# Nanobody mutants against an Oceanobacillus cupin

Target, a cupin from Oceanobacillus: MKIISFEKEYGAFIDTKTTKFTSNRILMDANEIRMGYMYLGNDDKIPFHEALADQLFMIVSGEGWVCGEDENRISLSSGKAAFWKKGEFHAAGTDSQMSALVIEGKNLNSQKVPVLKNVITSY

Starting nanobody, numbered sequentially along the chain: QLQLVESGGGLVQAGGSLRLSCTASGSAAATGWFRQGPGKEREFVAYINVESGTTYYADSVKGRFTISRDNAKNTLYLQMNSLKSEDTAVYYCAAITGFFFYGWNVWGKGTRVTVSS

Structure prediction before any mutation:
């Protein structure tokens, strides 16, 4: 499992003669993409299961937790994401509420996204 | 719409064996078994990936339970050996289909297993 940031502070500042903004690249050259937007409330969770494709779980609002194969929960808030490679067992949930953009597909492990933490499940 | 139908539950003495079956009306990417004991939350039991055959078991059933599939019959099995009173539960067949990030999104109605001492 990787913990990824798409917060403004980790973005690239783009400054041209006519345009200024900060940008985070999320995905490039991905295949067989499926996306959904999820709303989880009061103690909702997605139970422990295998990632059947590469998965990016991006928290857009609120707060939640994620875990990998060690089942140790990591608290995340908006602007953070978890990445699970195909084959990784994982879960996610919240003690309050969160909304997440979830993307699954092939080759989602783009190295362009800032990785804040790499959680290794075993040797 | 995918439907899952469990069978094979019943009363069995401690130390005995039982085989559960689950027939699916369509395809899934992964299938597994969950159980719910009296006054308990539903818990994971066993998992099998339909394509790769990769299996995963809860620690409480490792070495006693075996999950398998007959892909020609679209049927999931749970072989339960060395049964204990703690294995008394309603056993549910479950599947992952459609958007995989939903997780376990199809469920059977369950079959009751009672283990007597």
């Amino acid at each position: 499992m990787k913990i990824i940031s798409f917060e403004k502070e980790y973005g690239a500042f783009i400054d041209t003669k006519t345009t200024k903004f900060t940008s985070n690249r999320i995905l490039m050259d991905a295949n067989e993409i499926r996306m959904g937007y999820m709303y989880l409330g009061n103690d909702d969770k997605i139970p422990f299961h295998e990632a059947l494709a590469d998965q990016l779980f991006m928290i857009v609002s609120g707060e939640g937790w994620v875990c990998g194969e060690d089942e140790n929960r990591i608290s995340l808030s908006s602007g953070k994401a978890a990445f699970w490679k195909k084959g990784e067992f994982h879960a996610a949930g919240t003690d309050s509420q969160m909304s997440a953009l979830v993307i699954e597909g092939k080759n989602l492990n783009s190295q362009k996204v800032p990785v804040l933490k790499n959680v290794i499940t075993s040797y | 719409q995918l439907q899952l139908v469990e069978s094979g539950g019943g009363l069995v003495q401690a130390g005995g064996s039982l085989r559960l079956s689950c027939t699916a009306s369509g395809s899934a990417a992964a299938t597994g078994w969950f159980r719910q004991g009296p006054g308990k939350e539903r818990e994971f039991v066993a998992y099998i990936n339909v394509e790769s055959g990769t299996t995963y078991y809860a620690d409480s059933v490792k070495g006693r339970f075996t999950i398998s599939r007959d892909n020609a019959k679209n049927t999931l099995y749970l072989q339960m050996n060395s049964l204990k009173s703690e294995d008394t539960a309603v056993y549910y067949c479950a599947a992952i289909t459609g958007f995989f990030f939903y997780g376990w999104n199809v469920w059977g109605k369950g079959t009751r297993v009672t283990v007597s001492s």

All structures and binding outcomes here are computed predictions, untested by experiment.

## p.Asn49Tyr/p.Phe101Asp

Q: Does p.Asn49Tyr/p.Phe101Asp improve the binder's modelled fit?

A: No, predicted binding worsens. Originally, binder Asn49 hydrogen-bonds to target Glu50, while binder Phe101 lies against target Met35, Gly36, Met38, Val102 and Glu104. The mutant cannot be placed reliably. Aspartate probably suits that largely nonpolar patch poorly, but the two mutations' effects are not separated.

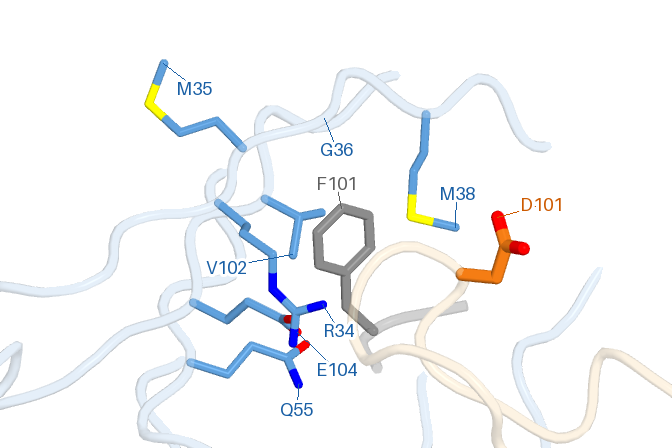
p.Phe101Asp overlaid on the earlier pose, with the old side chain gray, the new one orange, and target residues including Met38 and Val102 blue. Throughout, dashed lines are the polar contacts of just the one model drawn; a bond that most other predictions lack is treated as absent in the text.

## p.Phe101Leu

Q: Is p.Phe101Leu something I'd regret ordering?

A: Not really; predicted binding is about the same, and the working design keeps Phe101. Leucine retains target Val102 and Glu104, trading Met35, Gly36 and Met38 for Gln55. Binder Tyr102 picks up target Met38, perhaps compensating for the smaller side chain.

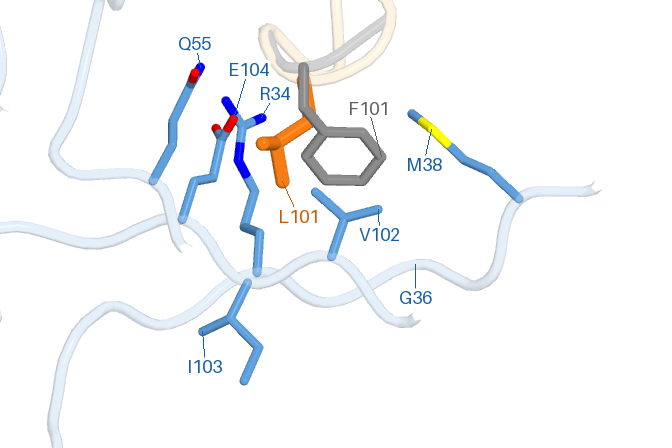
p.Phe101Leu beside target Met38, Gln55, Val102 and Glu104.

## p.Phe101Lys

Q: If the binder carried p.Phe101Lys, would predicted binding strengthen?

A: No, it is expected to weaken. No dependable pose emerges, but burying a charge where phenylalanine met the target's methionines and valine is probably costly, even with target Glu104 nearby.

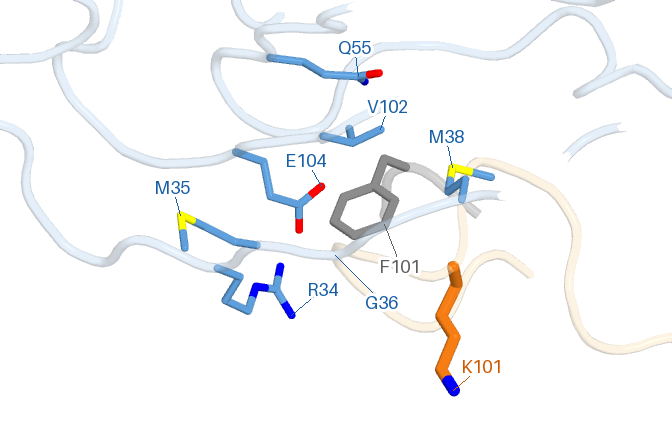
p.Phe101Lys overlaid on the earlier pose, near target Met35, Met38, Val102 and Glu104.

## p.Asn49His

Q: Is p.Asn49His enhancing, neutral or detrimental for predicted affinity?

A: Detrimental. The mutant's placement is uncertain. Histidine can donate a hydrogen bond, but its ring may not reproduce asparagine's approach to target Glu50.

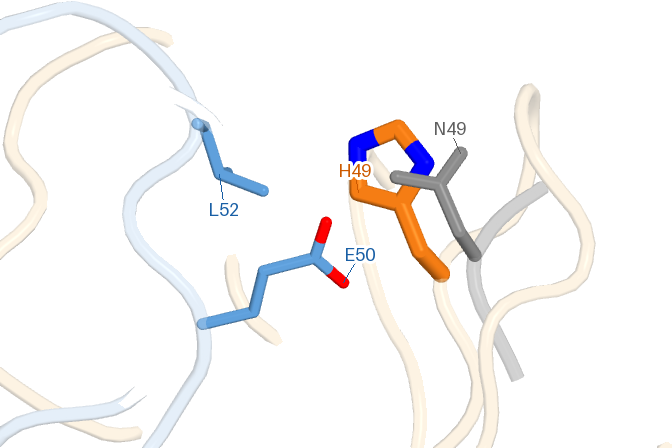
p.Asn49His with target Glu50 and Leu52.

## p.Tyr47Arg

Q: How would p.Tyr47Arg change the interaction?

A: It is predicted to weaken it. Binder Tyr47 hydrogen-bonds to target Glu50 and rests against both that residue and Phe89. Arginine could in principle pair with glutamate, but it gives no trustworthy pose, suggesting that the aromatic ring matters.

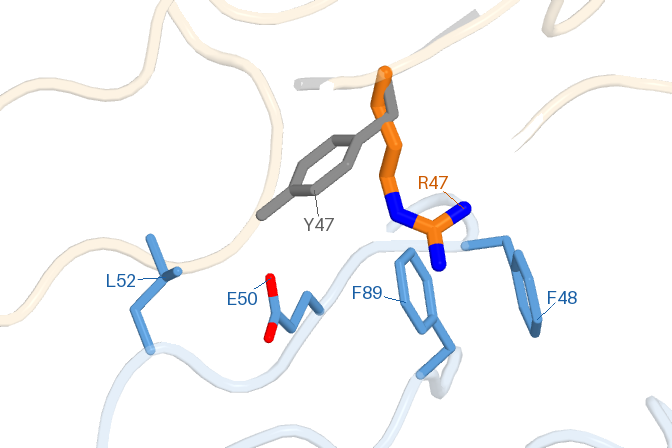
p.Tyr47Arg overlaid on the earlier pose, near target Glu50 and Phe89.

## p.Phe100Pro

Q: Would the p.Phe100Pro mutant outcompete the working design?

A: Plausibly yes; predicted binding improves, and the mutation is kept. Binder Phe100 touched target Leu52 and made a backbone hydrogen bond to Glu104. Proline only grazes target Arg34 and Glu104, and binder Phe101 loses target Met38. These contacts do not explain the gain, though proline may stiffen the loop in a useful shape.

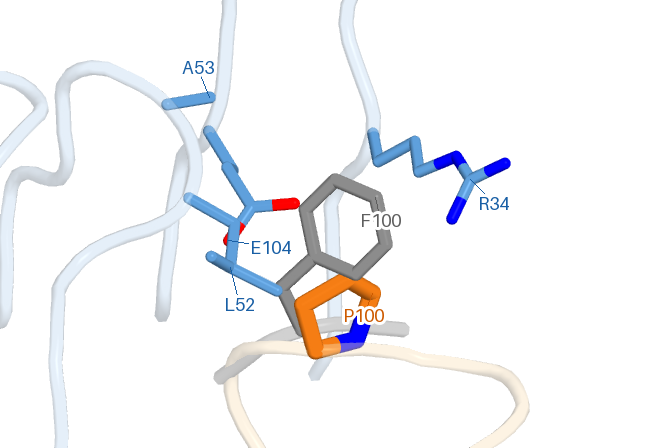
p.Phe100Pro among target Arg34, Leu52 and Glu104.

## p.Asn49Thr

Q: Does p.Asn49Thr improve modelled complementarity?

A: No, predicted binding becomes far worse, with no reliable bound arrangement. Threonine is polar but shorter and branched, so it may fail to reach target Glu50 as asparagine does.

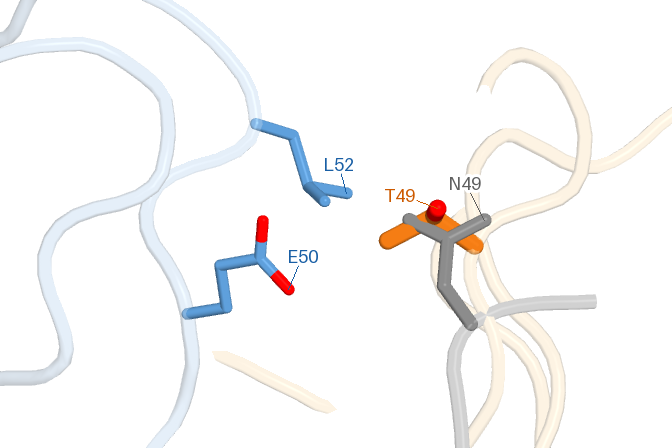
p.Asn49Thr with target Glu50 and Leu52.

## p.Gly103Ile

Q: Would I regret ordering p.Gly103Ile?

A: No, it greatly improves predicted binding and joins the working design. Glycine only skimmed target Ile46 and His49, whereas isoleucine settles against Ile46, a likely hydrophobic match. Binder Phe101 regains target Met38, and target Arg34 gains packing from binder Tyr102 and a hydrogen bond with the backbone of binder Gly98. The whole loop may be better seated.

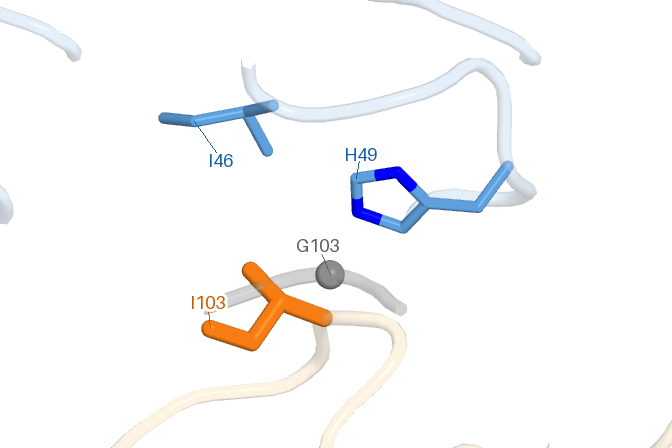
p.Gly103Ile beside target Ile46 and His49.

## p.Ile96Gln/p.Tyr102Arg

Q: With p.Ile96Gln/p.Tyr102Arg, would predicted binding get stronger?

A: No, it is expected to weaken sharply. Binder Ile96 leaned on target His49. Binder Tyr102 lay against target Arg34, Leu52, Ala53 and Glu104, with backbone hydrogen bonds to His49 and Glu104. The mutant's contacts are unresolved. Lost nonpolar packing or repulsion from target Arg34 could contribute, but neither mutation can be singled out.

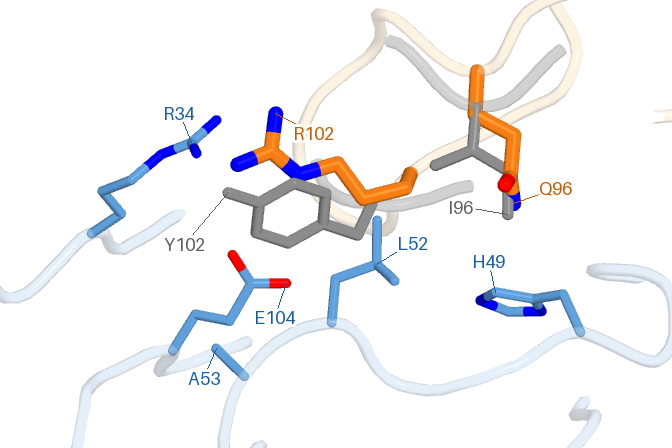
p.Ile96Gln/p.Tyr102Arg among target Arg34, His49, Leu52 and Glu104.

## p.Asn49Lys

Q: Is the computed effect of p.Asn49Lys on affinity enhancing, neutral or detrimental?

A: Strongly detrimental, and no convincing pose forms. Although lysine's charge complements target Glu50, it fails to stand in for asparagine. Together with the histidine and threonine mutants, this suggests that size and hydrogen-bond geometry matter more here than charge.

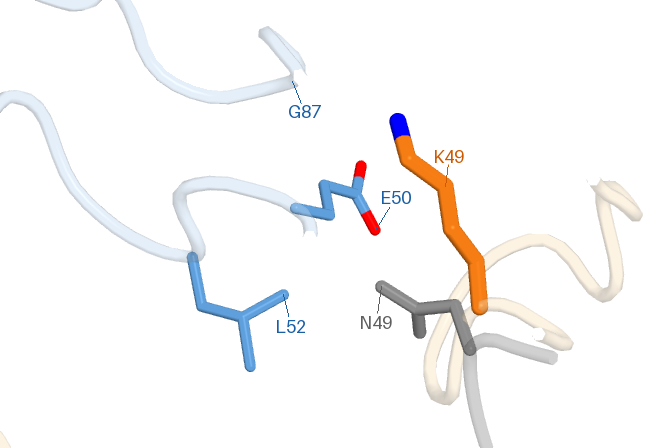
p.Asn49Lys overlaid on the earlier pose, near target Glu50, Leu52 and Gly87.

## p.Thr31Met/p.Trp104Tyr

Q: How would p.Thr31Met/p.Trp104Tyr change the interaction?

A: It is predicted to strengthen it, and both mutations carry forward. Binder Tyr104 keeps tryptophan's contacts with target Pro47 and His49 and its hydrogen bond to the Phe48 backbone, while adding packing against Phe48. Binder Trp107 now reaches target Pro47. The smaller ring may fit better, but it cannot take sole credit, even though binder position 31 makes no lasting contact before or after.

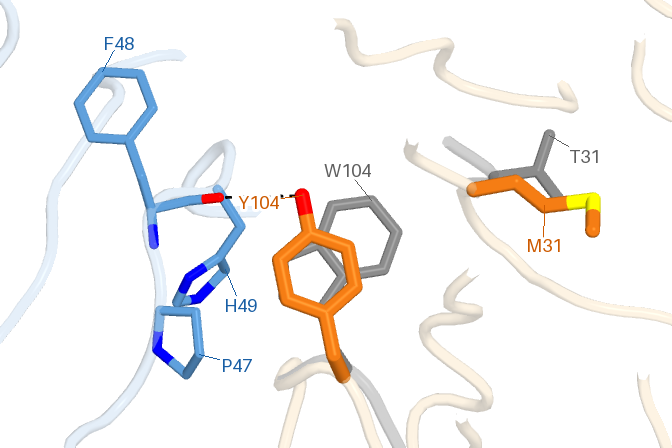
p.Thr31Met/p.Trp104Tyr with target Pro47, Phe48 and His49.

## p.Ala29Ile/p.Tyr104Leu

Q: Would p.Ala29Ile/p.Tyr104Leu outcompete the working design?

A: Plausibly not; they are predicted to be evenly matched, and neither mutation is kept. Binder Leu104 holds target His49 but loses Pro47 and Phe48. Binder Ile29 presses on target Leu52, which alanine merely brushed. Binder Ile96 also gains target Leu52, and binder Tyr47 gains target His49. Gains and losses may cancel.

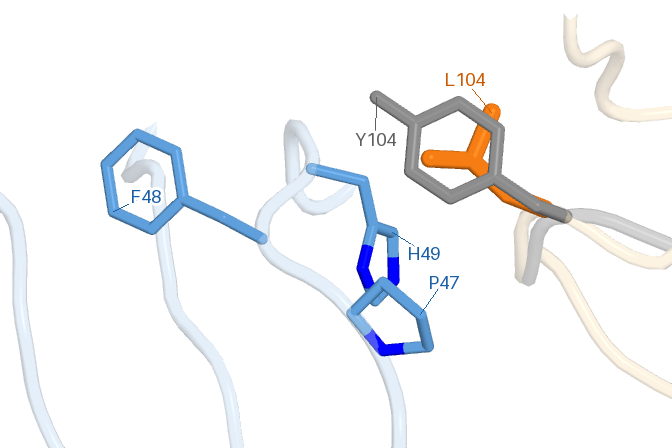
p.Tyr104Leu beside target Pro47, Phe48 and His49.

## p.Tyr104His

Q: Does p.Tyr104His improve the modelled fit?

A: No, predicted binding is much worse. Histidine retains only target His49, which binder Ile103 now also touches. Losing target Pro47 and Phe48 probably hurts. Leucine lost them too, but it is more hydrophobic and came with p.Ala29Ile, either of which might explain the difference.

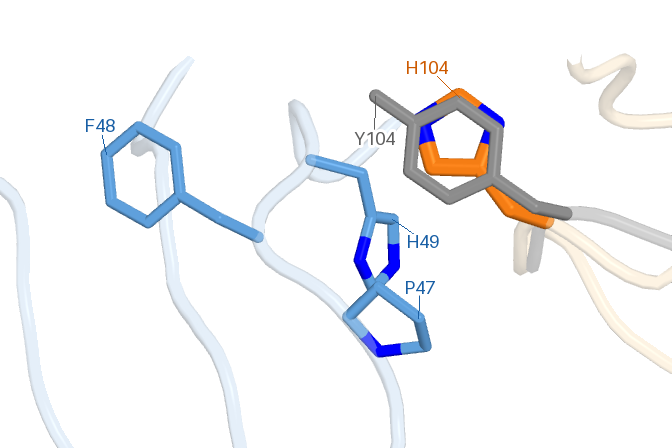
p.Tyr104His beside target Pro47, Phe48 and His49.

## p.Phe99Ser

Q: Is p.Phe99Ser an order I'd regret?

A: Not really; predicted binding is essentially unchanged, and the working design keeps Phe99. Both side chains make only glancing contact with target Arg34, so this ring seems to contribute little.

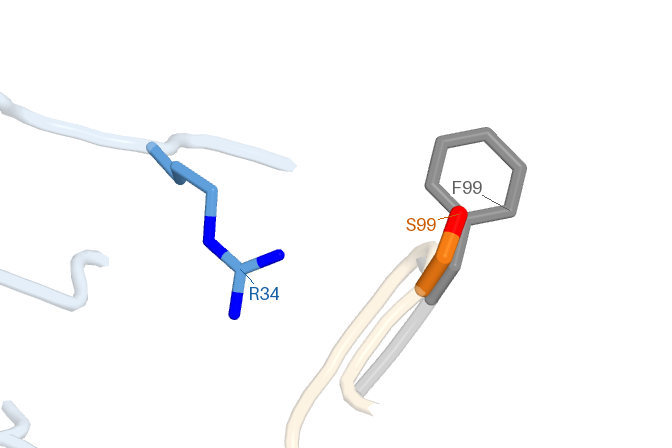
p.Phe99Ser near target Arg34.

## p.Tyr102Val

Q: If the binder carried p.Tyr102Val, would predicted binding strengthen?

A: No, it is expected to weaken greatly. Valine keeps none of tyrosine's packing against target Arg34, Leu52, Ala53 and Glu104, and binder Trp107 loses target Pro47. Even the backbone hydrogen bonds to target His49 and Glu104 disappear, suggesting that the ring holds the loop in place.

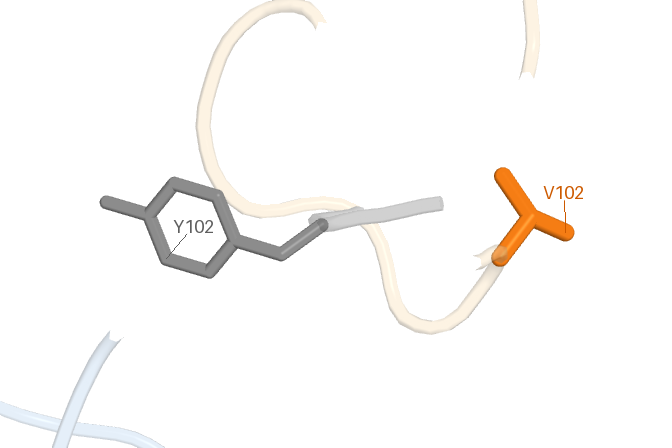
p.Tyr102Val with the old binder overlaid on the new pose and no target residue near enough to draw.

## p.Tyr102Phe/p.Tyr104Trp

Q: Is p.Tyr102Phe/p.Tyr104Trp enhancing, neutral or detrimental for predicted affinity?

A: Detrimental, so the working design stands. Binder Phe102 preserves tyrosine's contacts. Binder Trp104 keeps the hydrogen bond to target Phe48 but no longer packs against it, and binder Trp107 loses target Pro47. This reverses contacts gained with p.Thr31Met/p.Trp104Tyr, although the missing hydroxyl at binder position 102 could also matter.

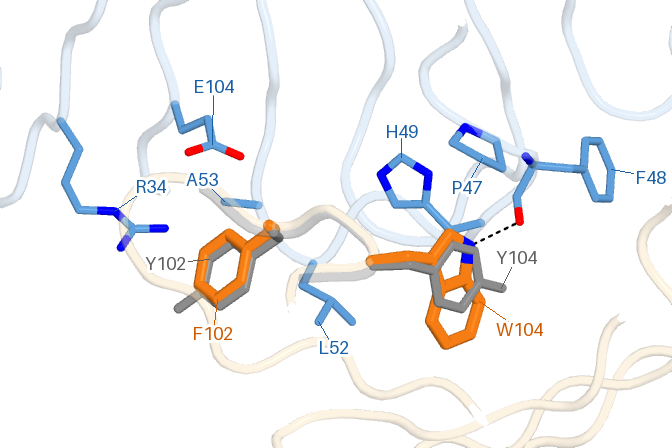
p.Tyr102Phe/p.Tyr104Trp among target Arg34, Pro47, Phe48, His49 and Glu104.

## The resulting design and the target's preferences

The best design carries p.Thr31Met/p.Phe100Pro/p.Gly103Ile/p.Trp104Tyr. It is predicted to bind far better than the start, with moderate confidence in the modelled interface.

Its sequence: QLQLVESGGGLVQAGGSLRLSCTASGSAAAMGWFRQGPGKEREFVAYINVESGTTYYADSVKGRFTISRDNAKNTLYLQMNSLKSEDTAVYYCAAITGFPFYIYNVWGKGTRVTVSS

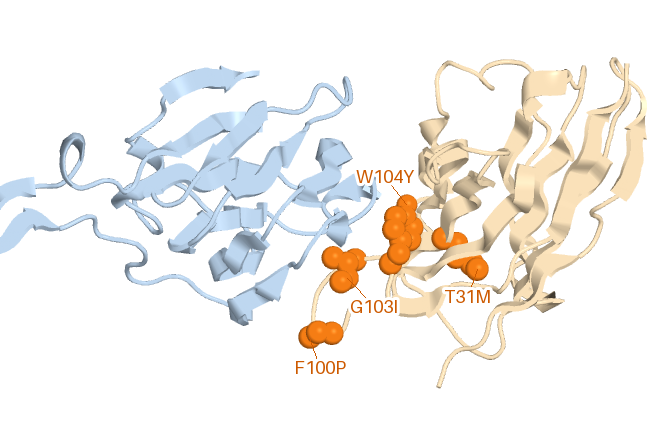
The whole final complex, with the target pale blue, the binder pale orange and side chains that differ from the start as orange spheres.

The predictions favor a hydrophobic, largely aromatic run at binder positions 101 to 104. Position 101 suits phenylalanine or leucine near target Val102, and position 102 an aromatic ring across target Arg34, Leu52 and Ala53. Position 103 favors isoleucine against target Ile46, and position 104 tyrosine along target Pro47 to His49. Just before this run, proline is favored at binder position 100, while position 99 tolerates serine.

Around target Glu50, the predictions favor keeping binder Tyr47 and Asn49 as hydrogen-bond partners. They argue against replacing either with a positive charge, putting a charge at binder position 101, shrinking position 102 to valine, or placing histidine at position 104.